A loop-borne tryptophan stood out in the largely helical binding site of this target, a DinB family protein from a Candidatus Bathyarchaeota archaeon. All structures and binding outcomes described here were predicted by computation, and none came from an assay.

Target sequence: MSLLKDFAEYIFSRVTQTAEEITPDELDWKLVEEANSIHWILTHLTKIAYLLIPQVITETYNTAGWDDHYEEEPHSLAELRSDLKAARKNVLSLLGGLSEDDLNREIMIWGKMRPLKEPVFALLGELMHHNGQIAMLRGIKKRSL

Starting minibinder: MKEMFIFGILGEDYVRLITAFNVDGKLEVEEKILTFEELKKEFPKLKEEVKEENADVIIHKAKDEDDIDPDEDITLEELFDKLEKV

In silico complex, binder last:
């Protein structure tokens, strides 16, 4: 029934914990010069949670276009933590307002008609994917001493 | 089992699979990173599980190792067809 909401709770619990555990000395470290830093990955992850998932649920991308400017400005670790907490609250509230019929209603997104639950699950999965990237980088940095 | 959802990230030579499913009312989440050879071995079982559980599947393609946003999605069948081509 609420698999999507349970998954969202699971994902947000993990990503907010990761954001709390990241230290300032890890933030701008890069594996190689051309790689994305943890700072960039956390910023990207936060954009998805804070802006993109709500836009899918409310379908505002369809009328106003995507608002995805978040990565165009620097964000401190404190801001990222705050925005992720706000995103958690907002996304869980939005999902809590959806019935099964709402989740199965088809929307036009990414070039196809698909049930609302699909793009929401995909974007939550993207959060988990990026959280895993951060965990891997933190592990590599720890072992490179 | 009631409901199953699979999210995938298709990389250049690997796939990451994130599976969420309900077991007796409890959320279970699995995560796998598979080479294409490993995926070929598991695909018959994966296809059967998707059918039996009526799983929703969505796979995003990553264009290269530096692109961490998928540019487009593919179906499970499209992924399998891609693996059959050498």
């Amino acid at each position: 029934m609420s698999l999507l909401k349970d998954f969202a709770e699971y994902i947000f619990s993990r990503v907010t914990q990761t954001a709390e555990e990241i230290t300032p000395d890890e933030l701008d470290w890069k594996l190689v010069e051309e790689a994305n830093s943890i700072h960039w990955i956390l910023t990207h992850l936060t954009k998805i949670a804070y802006l993109l998932i709500p836009q899918v649920i409310t379908e505002t991308y369809n009328t106003a276009g995507w608002d995805d400017h978040y990565e165009e400005e620097p964000h401190s670790l404190a801001e990222l933590r705050s925005d992720l907490k706000a995103a958690r609250k907002n996304v869980l509230s939005l999902l809590g307002g959806l019935s099964e019929d709402d989740l199965n209603r088809e929307i036009m997104i990414w070039g196809k008609m698909r049930p609302l639950k699909e793009p929401v699950f995909a974007l939550l999965g993207e959060l988990m994917h990026h959280n895993g990237q951060i965990a891997m980088l933190r592990g590599i940095k720890k072992r490179s001493l | 089992m009631k409901e199953m959802f699979i999210f995938g990230i298709l990389g250049e030579d690997y796939v990451r699979l994130i599976t969420a499913f309900n077991v007796d009312g409890k959320l279970e989440v699995e995560e796998k990173i598979l080479t294409f050879e490993e995926l070929k071995k598991e695909f018959p079982k994966l296809k059967e599980e998707v059918k039996e559980e009526n799983a929703d599947v969505i796979i995003h393609k990553a264009k290269d190792e530096d692109d961490i946003d998928p540019d487009e999605d593919i179906t499970l069948e499209e992924l399998f067809d891609k693996l059959e081509k050498v």

That tryptophan, target W110, met binder I58 and H60, while the binder's strands lay across target helices bearing F7, Y10 and the stretch from K117 to H129. Each variant was made from the template, meaning the best design so far, and compared with it.

## Variant 1: V29L/D56W

V29L/D56W ranked lower than the starting design and was dropped. On the binder's third strand, leucine met the same target residues as valine: F7, Y10 and M128. On the fourth, tryptophan lay against target K117 and E118 but gave up the aspartate's salt bridge to K117. Added bulk at either position may have been responsible.

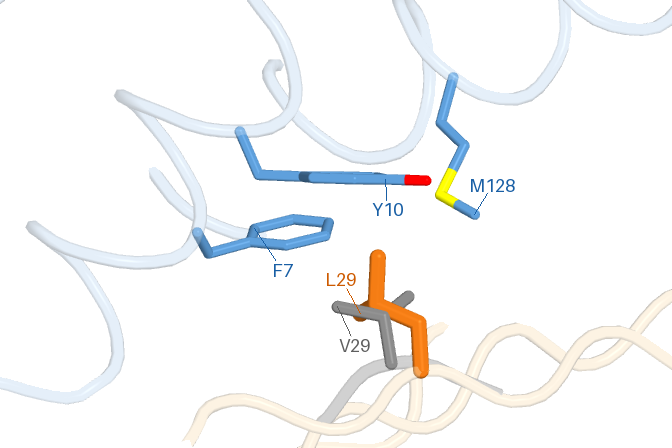
V29L beside target F7, Y10 and M128, with the old side chain in gray, the new one in orange and target residues in blue. Only one of the repeated predictions is pictured each time, with dashes for its possible hydrogen bonds; the text goes by what most predictions agree on, which may be fewer bonds.

## Variant 2: F7W/D69E

F7W/D69E also ranked lower. Binder F7, on the first strand, had covered target A122, G125 and E126. Tryptophan additionally reached F121 and H129 and hydrogen-bonded to the A122 backbone, while binder position 69 had no lasting target contact in either form. The wider footprint did not explain the decline.

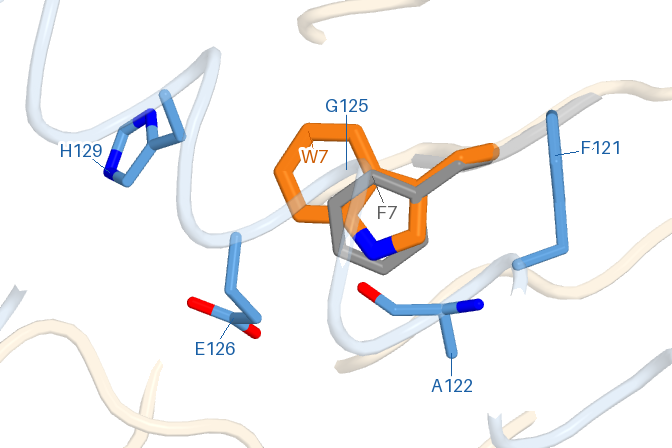
F7W with target F121, A122, G125, E126 and H129.

## Variant 3: V29I/E31D

With V29I/E31D, the ranking hardly moved, and the template was retained. Isoleucine kept valine's contacts with target F7, Y10 and M128, and the shorter acid farther along the third strand still reached M128. These conservative changes seemed to be tolerated without adding anything.

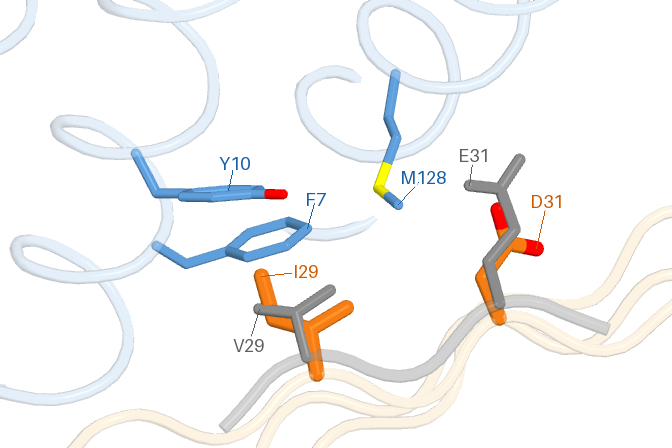
V29I/E31D against target F7, Y10 and M128.

## Variant 4: H60F/K82E

H60F/K82E ranked about level with the template and was not kept. On the fourth strand, histidine had touched target W110 and hydrogen-bonded to E126. Phenylalanine stayed against W110 and exchanged the polar bond for contact with A122, possibly an even trade. Binder position 82, on a helix, made no stable contact with the target.

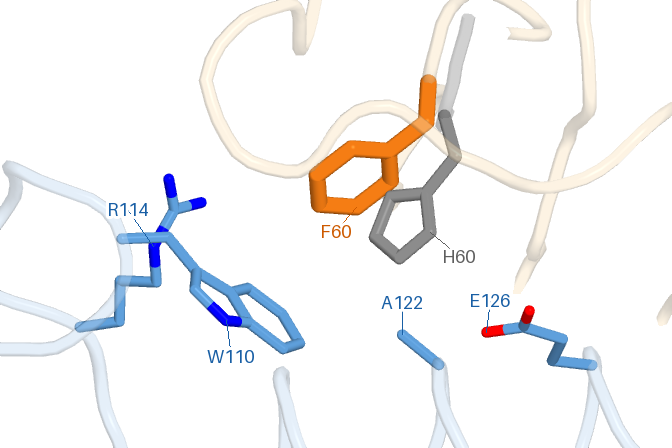
H60F among target W110, R114, A122 and E126.

## Variant 5: N22Q/D56S

N22Q/D56S ranked higher and became the template. On the second strand, asparagine had only grazed target L3, whereas the longer glutamine rested against it and hydrogen-bonded to target D6. Serine at 56 lost the salt bridge to target K117, but it touched E118 without placing a negative charge beside it. Either the new bond or a small, neutral neighbor for E118 could have helped.

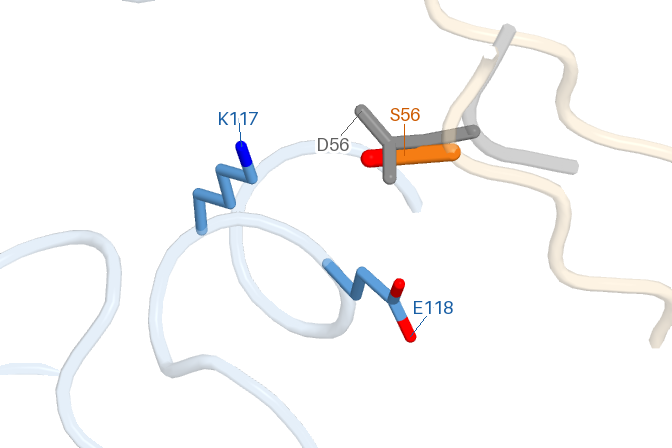
D56S next to target K117 and E118.

## Variant 6: L27F

The single change L27F lowered the ranking. Leucine on the third strand had lain against target D6 and Y10, and phenylalanine extended this to target L3 and F7. The rigid ring may have fitted this helix face less comfortably, although the contacts alone did not show why. Leucine stayed.

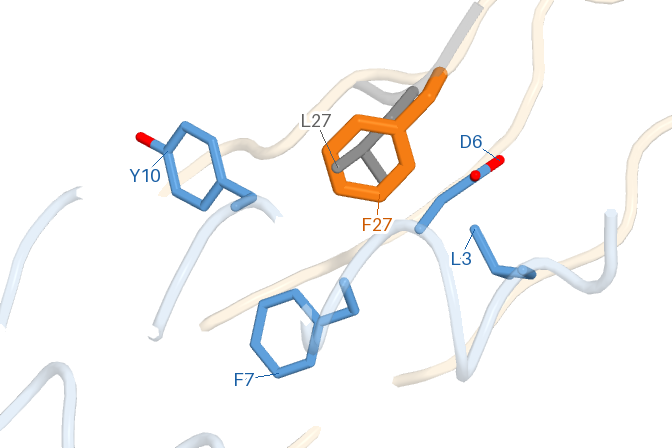
L27F with target L3, D6, F7 and Y10.

## Variant 7: Q22E/K82Y

Q22E/K82Y left the ranking essentially unchanged and was set aside. Glutamate lost the hydrogen bond to target D6, as expected between two acids, and only brushed L3. Binder position 82 remained outside the interface, while binder D66 gained contact with target W40. The bond to D6 therefore looked dispensable, unless that gain offset its loss.

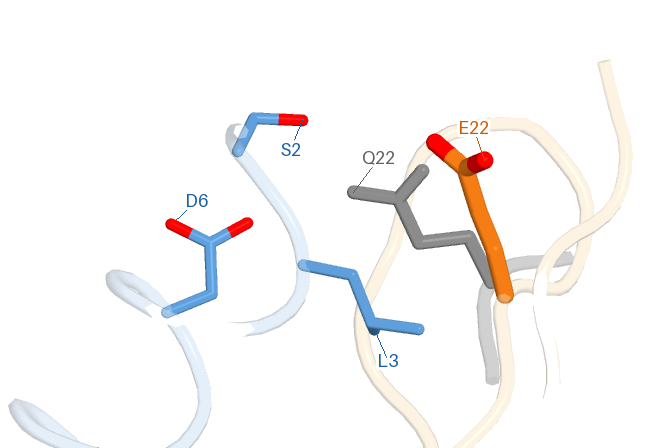
Q22E near target S2, L3 and D6.

## Variant 8: P70Y

P70Y ranked higher and was carried forward. The loop proline had touched target W110 and made a backbone hydrogen bond to it. Tyrosine lay against W110, L123 and E126 and hydrogen-bonded to E126. Its ring and hydroxyl plausibly suited a patch where nonpolar side chains adjoined an acid.

Elsewhere, binder F7 lost its contact with E126 and binder H60 its hydrogen bond to it. Binder D66 met target W40, and binder D67 came close to the like charge of E126.

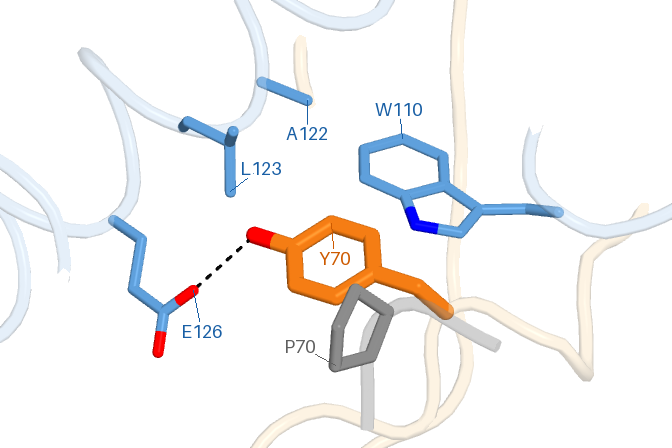
P70Y among target W110, A122, L123 and E126.

## Variant 9: I58P/Y70W

I58P/Y70W ranked far lower than the new template. Isoleucine on the fourth strand had touched target E118 and A122, and proline kept only E118. Tryptophan at 70 preserved tyrosine's contacts, including a hydrogen bond to target E126, and added A122. Proline lacks the backbone NH used in strand pairing, making it the likelier cause, but the changes were not tested separately.

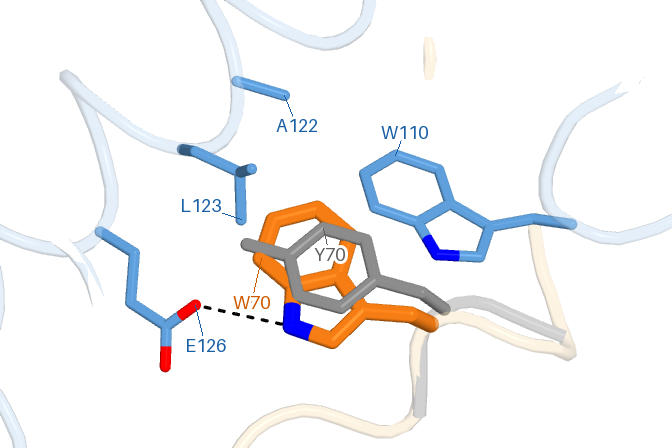
Y70W with target W110, A122, L123 and E126.

## Variant 10: F7L/E65Q

F7L/E65Q came out lower in the ranking and was discarded. Leucine touched target F121, A122 and G125, as phenylalanine had. Loop position 65 kept its backbone hydrogen bond to target Q133, although binder D66 lost its own bond to Q133. A flat ring may have better covered the surface at G125, which has no side chain, but the loop change could also have contributed.

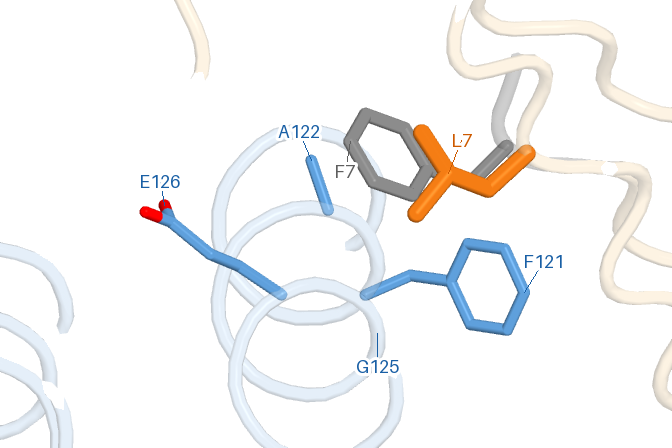
F7L over target F121, A122, G125 and E126.

## Variant 11: I68M

I68M ranked about the same, so isoleucine stayed. This fifth-strand position exchanged contact with target E126 for I41, H44 and H130, with backbone hydrogen bonds to the histidines. Binder F7 and H60 regained E126, and binder Q22 bonded to the backbone of target M1. However, binder E65 and D66 lost their bonds to target Q133, and D66 left W40. Gains and losses apparently cancelled.

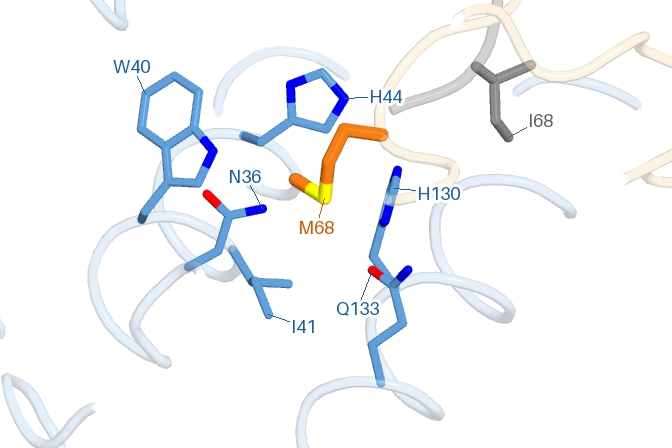
I68M, with the old binder overlaid on the new pose, near target N36, W40, I41, H44, H130 and Q133.

## Variant 12: H60F/Y70P

H60F/Y70P ranked lower. The restored proline touched only target W110, giving up L123 and the hydrogen bond to E126. Phenylalanine at 60 kept W110 and added target A122. Because H60F had been tolerated in variant 4, losing the tyrosine was the more probable cause, and the template kept Y70.

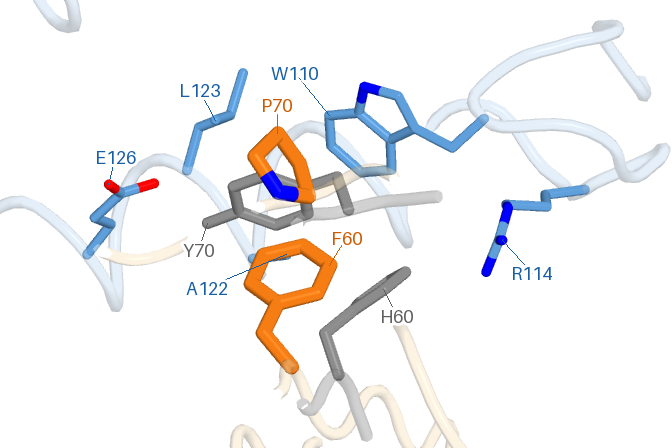
H60F/Y70P beside target W110, R114, A122, L123 and E126.

## Variant 13: D66N

On its own, D66N made no clear difference to the ranking and was not adopted. The loop aspartate had hydrogen-bonded to target N36 and Q133 and leaned on W40, whereas asparagine retained only the W40 contact. Binder D67 also no longer sat close to target E126, so reduced repulsion may have balanced the lost bonds.

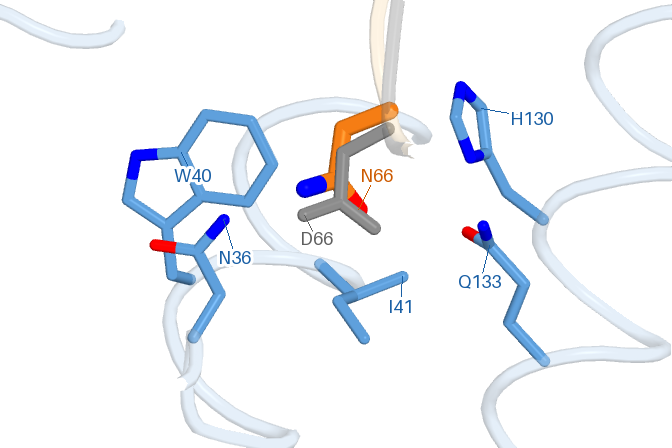
D66N with target N36, W40, I41, H130 and Q133.

## Variant 14: R16Y/Q22N

R16Y/Q22N ranked on a par with the template, which remained in place. On the second strand, tyrosine kept arginine's contact with target H129 and added a hydrogen bond to its backbone. Asparagine at 22 lost the bond to target D6 and only skimmed L3. Either the changes offset each other or neither mattered much.

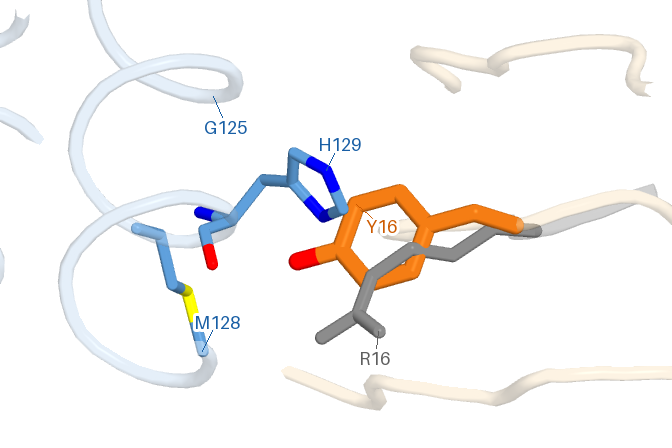
R16Y near target G125, M128 and H129.

## Variant 15: E3K/I18V

The pair E3K/I18V ranked lower and was dropped. Isoleucine on the second strand had spanned target F7, G125 and M128, but the shorter valine no longer reached G125. Lysine at loop position 3 reversed the charge and nearly lost contact with target L3. A gap over the glycine was a plausible cause, though either change could have been costly.

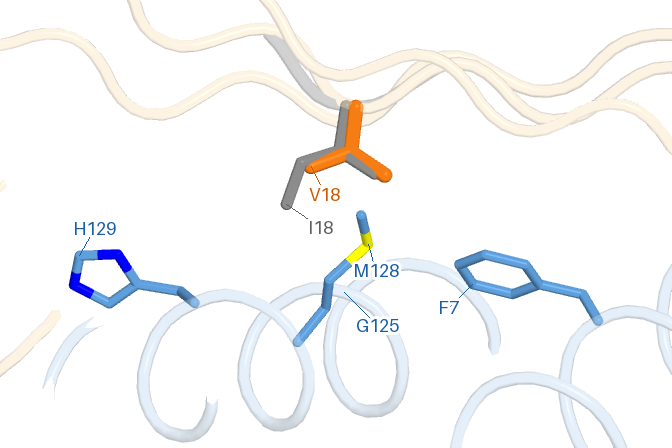
I18V against target F7, G125, M128 and H129.

## Variant 16: L27F/I68H

L27F/I68H likewise ranked lower. Phenylalanine again added target L3 and F7 to leucine's contacts. Histidine at 68 stayed against target E126, hydrogen-bonded to it and reached H129. Binder H60 also bonded to E126, while binder Y70 lost its bond there. Since L27F had been unfavorable alone, the histidine's own effect remained uncertain.

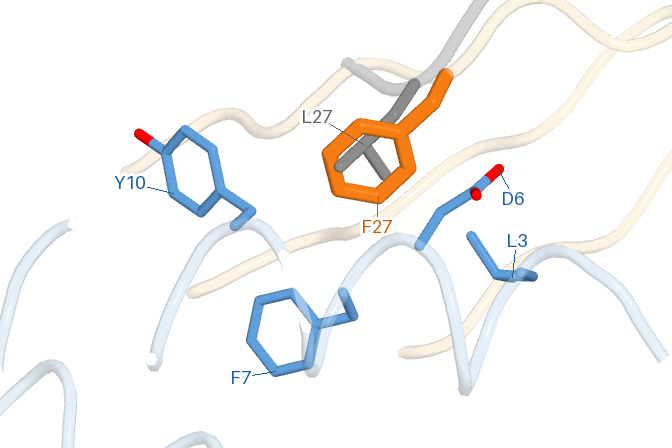
L27F beside target L3, D6, F7 and Y10.

## Variant 17: D66N/D67E

Together, D66N/D67E ranked higher and entered the template. Asparagine kept contact with target W40 and a hydrogen bond to N36, but lost the bond to Q133. On the fifth strand, D67 had sat near the negative charge of target E126, whereas glutamate lightly touched W40 and H44 instead.

D66N alone had been neutral, which pointed to D67E or the combination. Easing the repulsion while preserving the N36 bond may have made the difference, since variant 13 had achieved only the former.

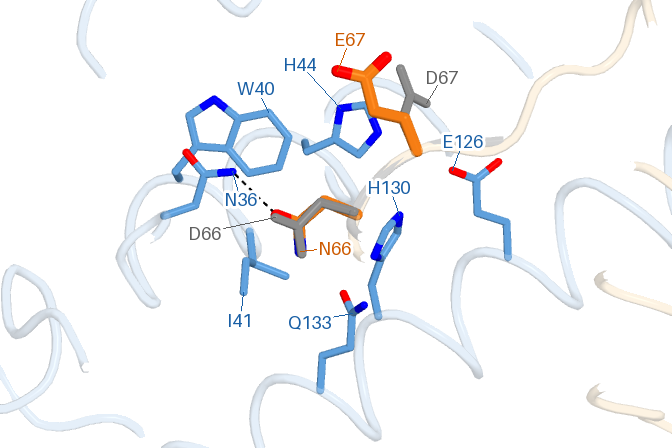
D66N/D67E among target N36, W40, H44, E126 and Q133.

## Variant 18: L27F/T35S

L27F/T35S ranked lower and was not kept. The ring once more spread from target D6 and Y10 onto L3 and F7, while binder position 35, on the same strand, had no persistent target contact. Binder F7 and H60 picked up target E126, but binder Q22 left L3, and the loop's bonds to target N36 and Q133 disappeared. Given its result alone, L27F was the likely cause.

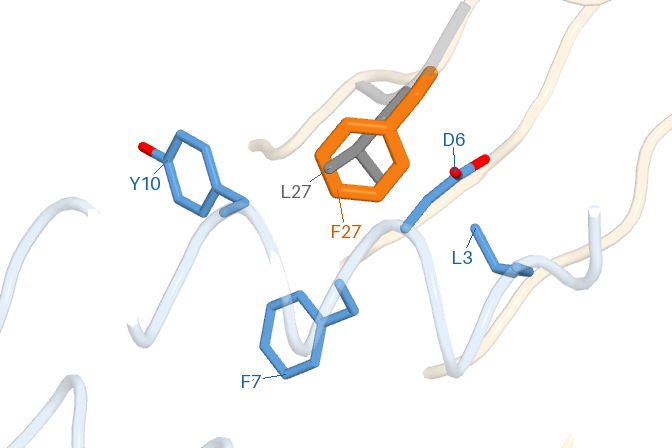
L27F facing target L3, D6, F7 and Y10.

## The resulting design and what the target favored

The best design was variant 17, which carried N22Q/D56S/D66N/D67E/P70Y. It ranked far higher than the starting design, and its interface was predicted with confidence.

Final sequence: MKEMFIFGILGEDYVRLITAFQVDGKLEVEEKILTFEELKKEFPKLKEEVKEENASVIIHKAKDENEIDYDEDITLEELFDKLEKV

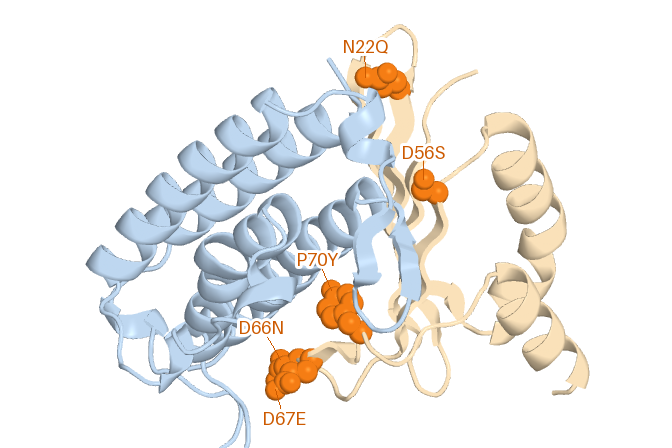
The whole final complex, with the target in pale blue, the binder in pale orange and the side chains that differ from the start as orange spheres.

The predictions favored a nonpolar sheet face of closely fitted side chains. Binder F5, F7, I18, A20, L27, V29 and I58 covered the target surface around F7, Y10, F121, A122, G125 and M128. Leucine was clearly preferred to phenylalanine at 27. Support for phenylalanine at 7, isoleucine at 18 and 58, and valine or isoleucine at 29 came only from paired changes.

Beyond that core, the clearest predicted gain came from tyrosine at binder position 70, with its ring against target W110 and L123 and a hydrogen bond to E126. The predictions also favored binder N66 with E67, which kept an acid away from E126, and a small neutral serine at 56 with glutamine at 22. Binder positions 16, 22, 60 and 68 each appeared to tolerate some substitution.

The changes to avoid, by these predictions, were phenylalanine at 27 and, less certainly, proline within the strand at 58, shorter side chains over target G125, and tryptophan at binder position 7 or 56. A larger side chain that touched more of the target did not reliably improve predicted binding.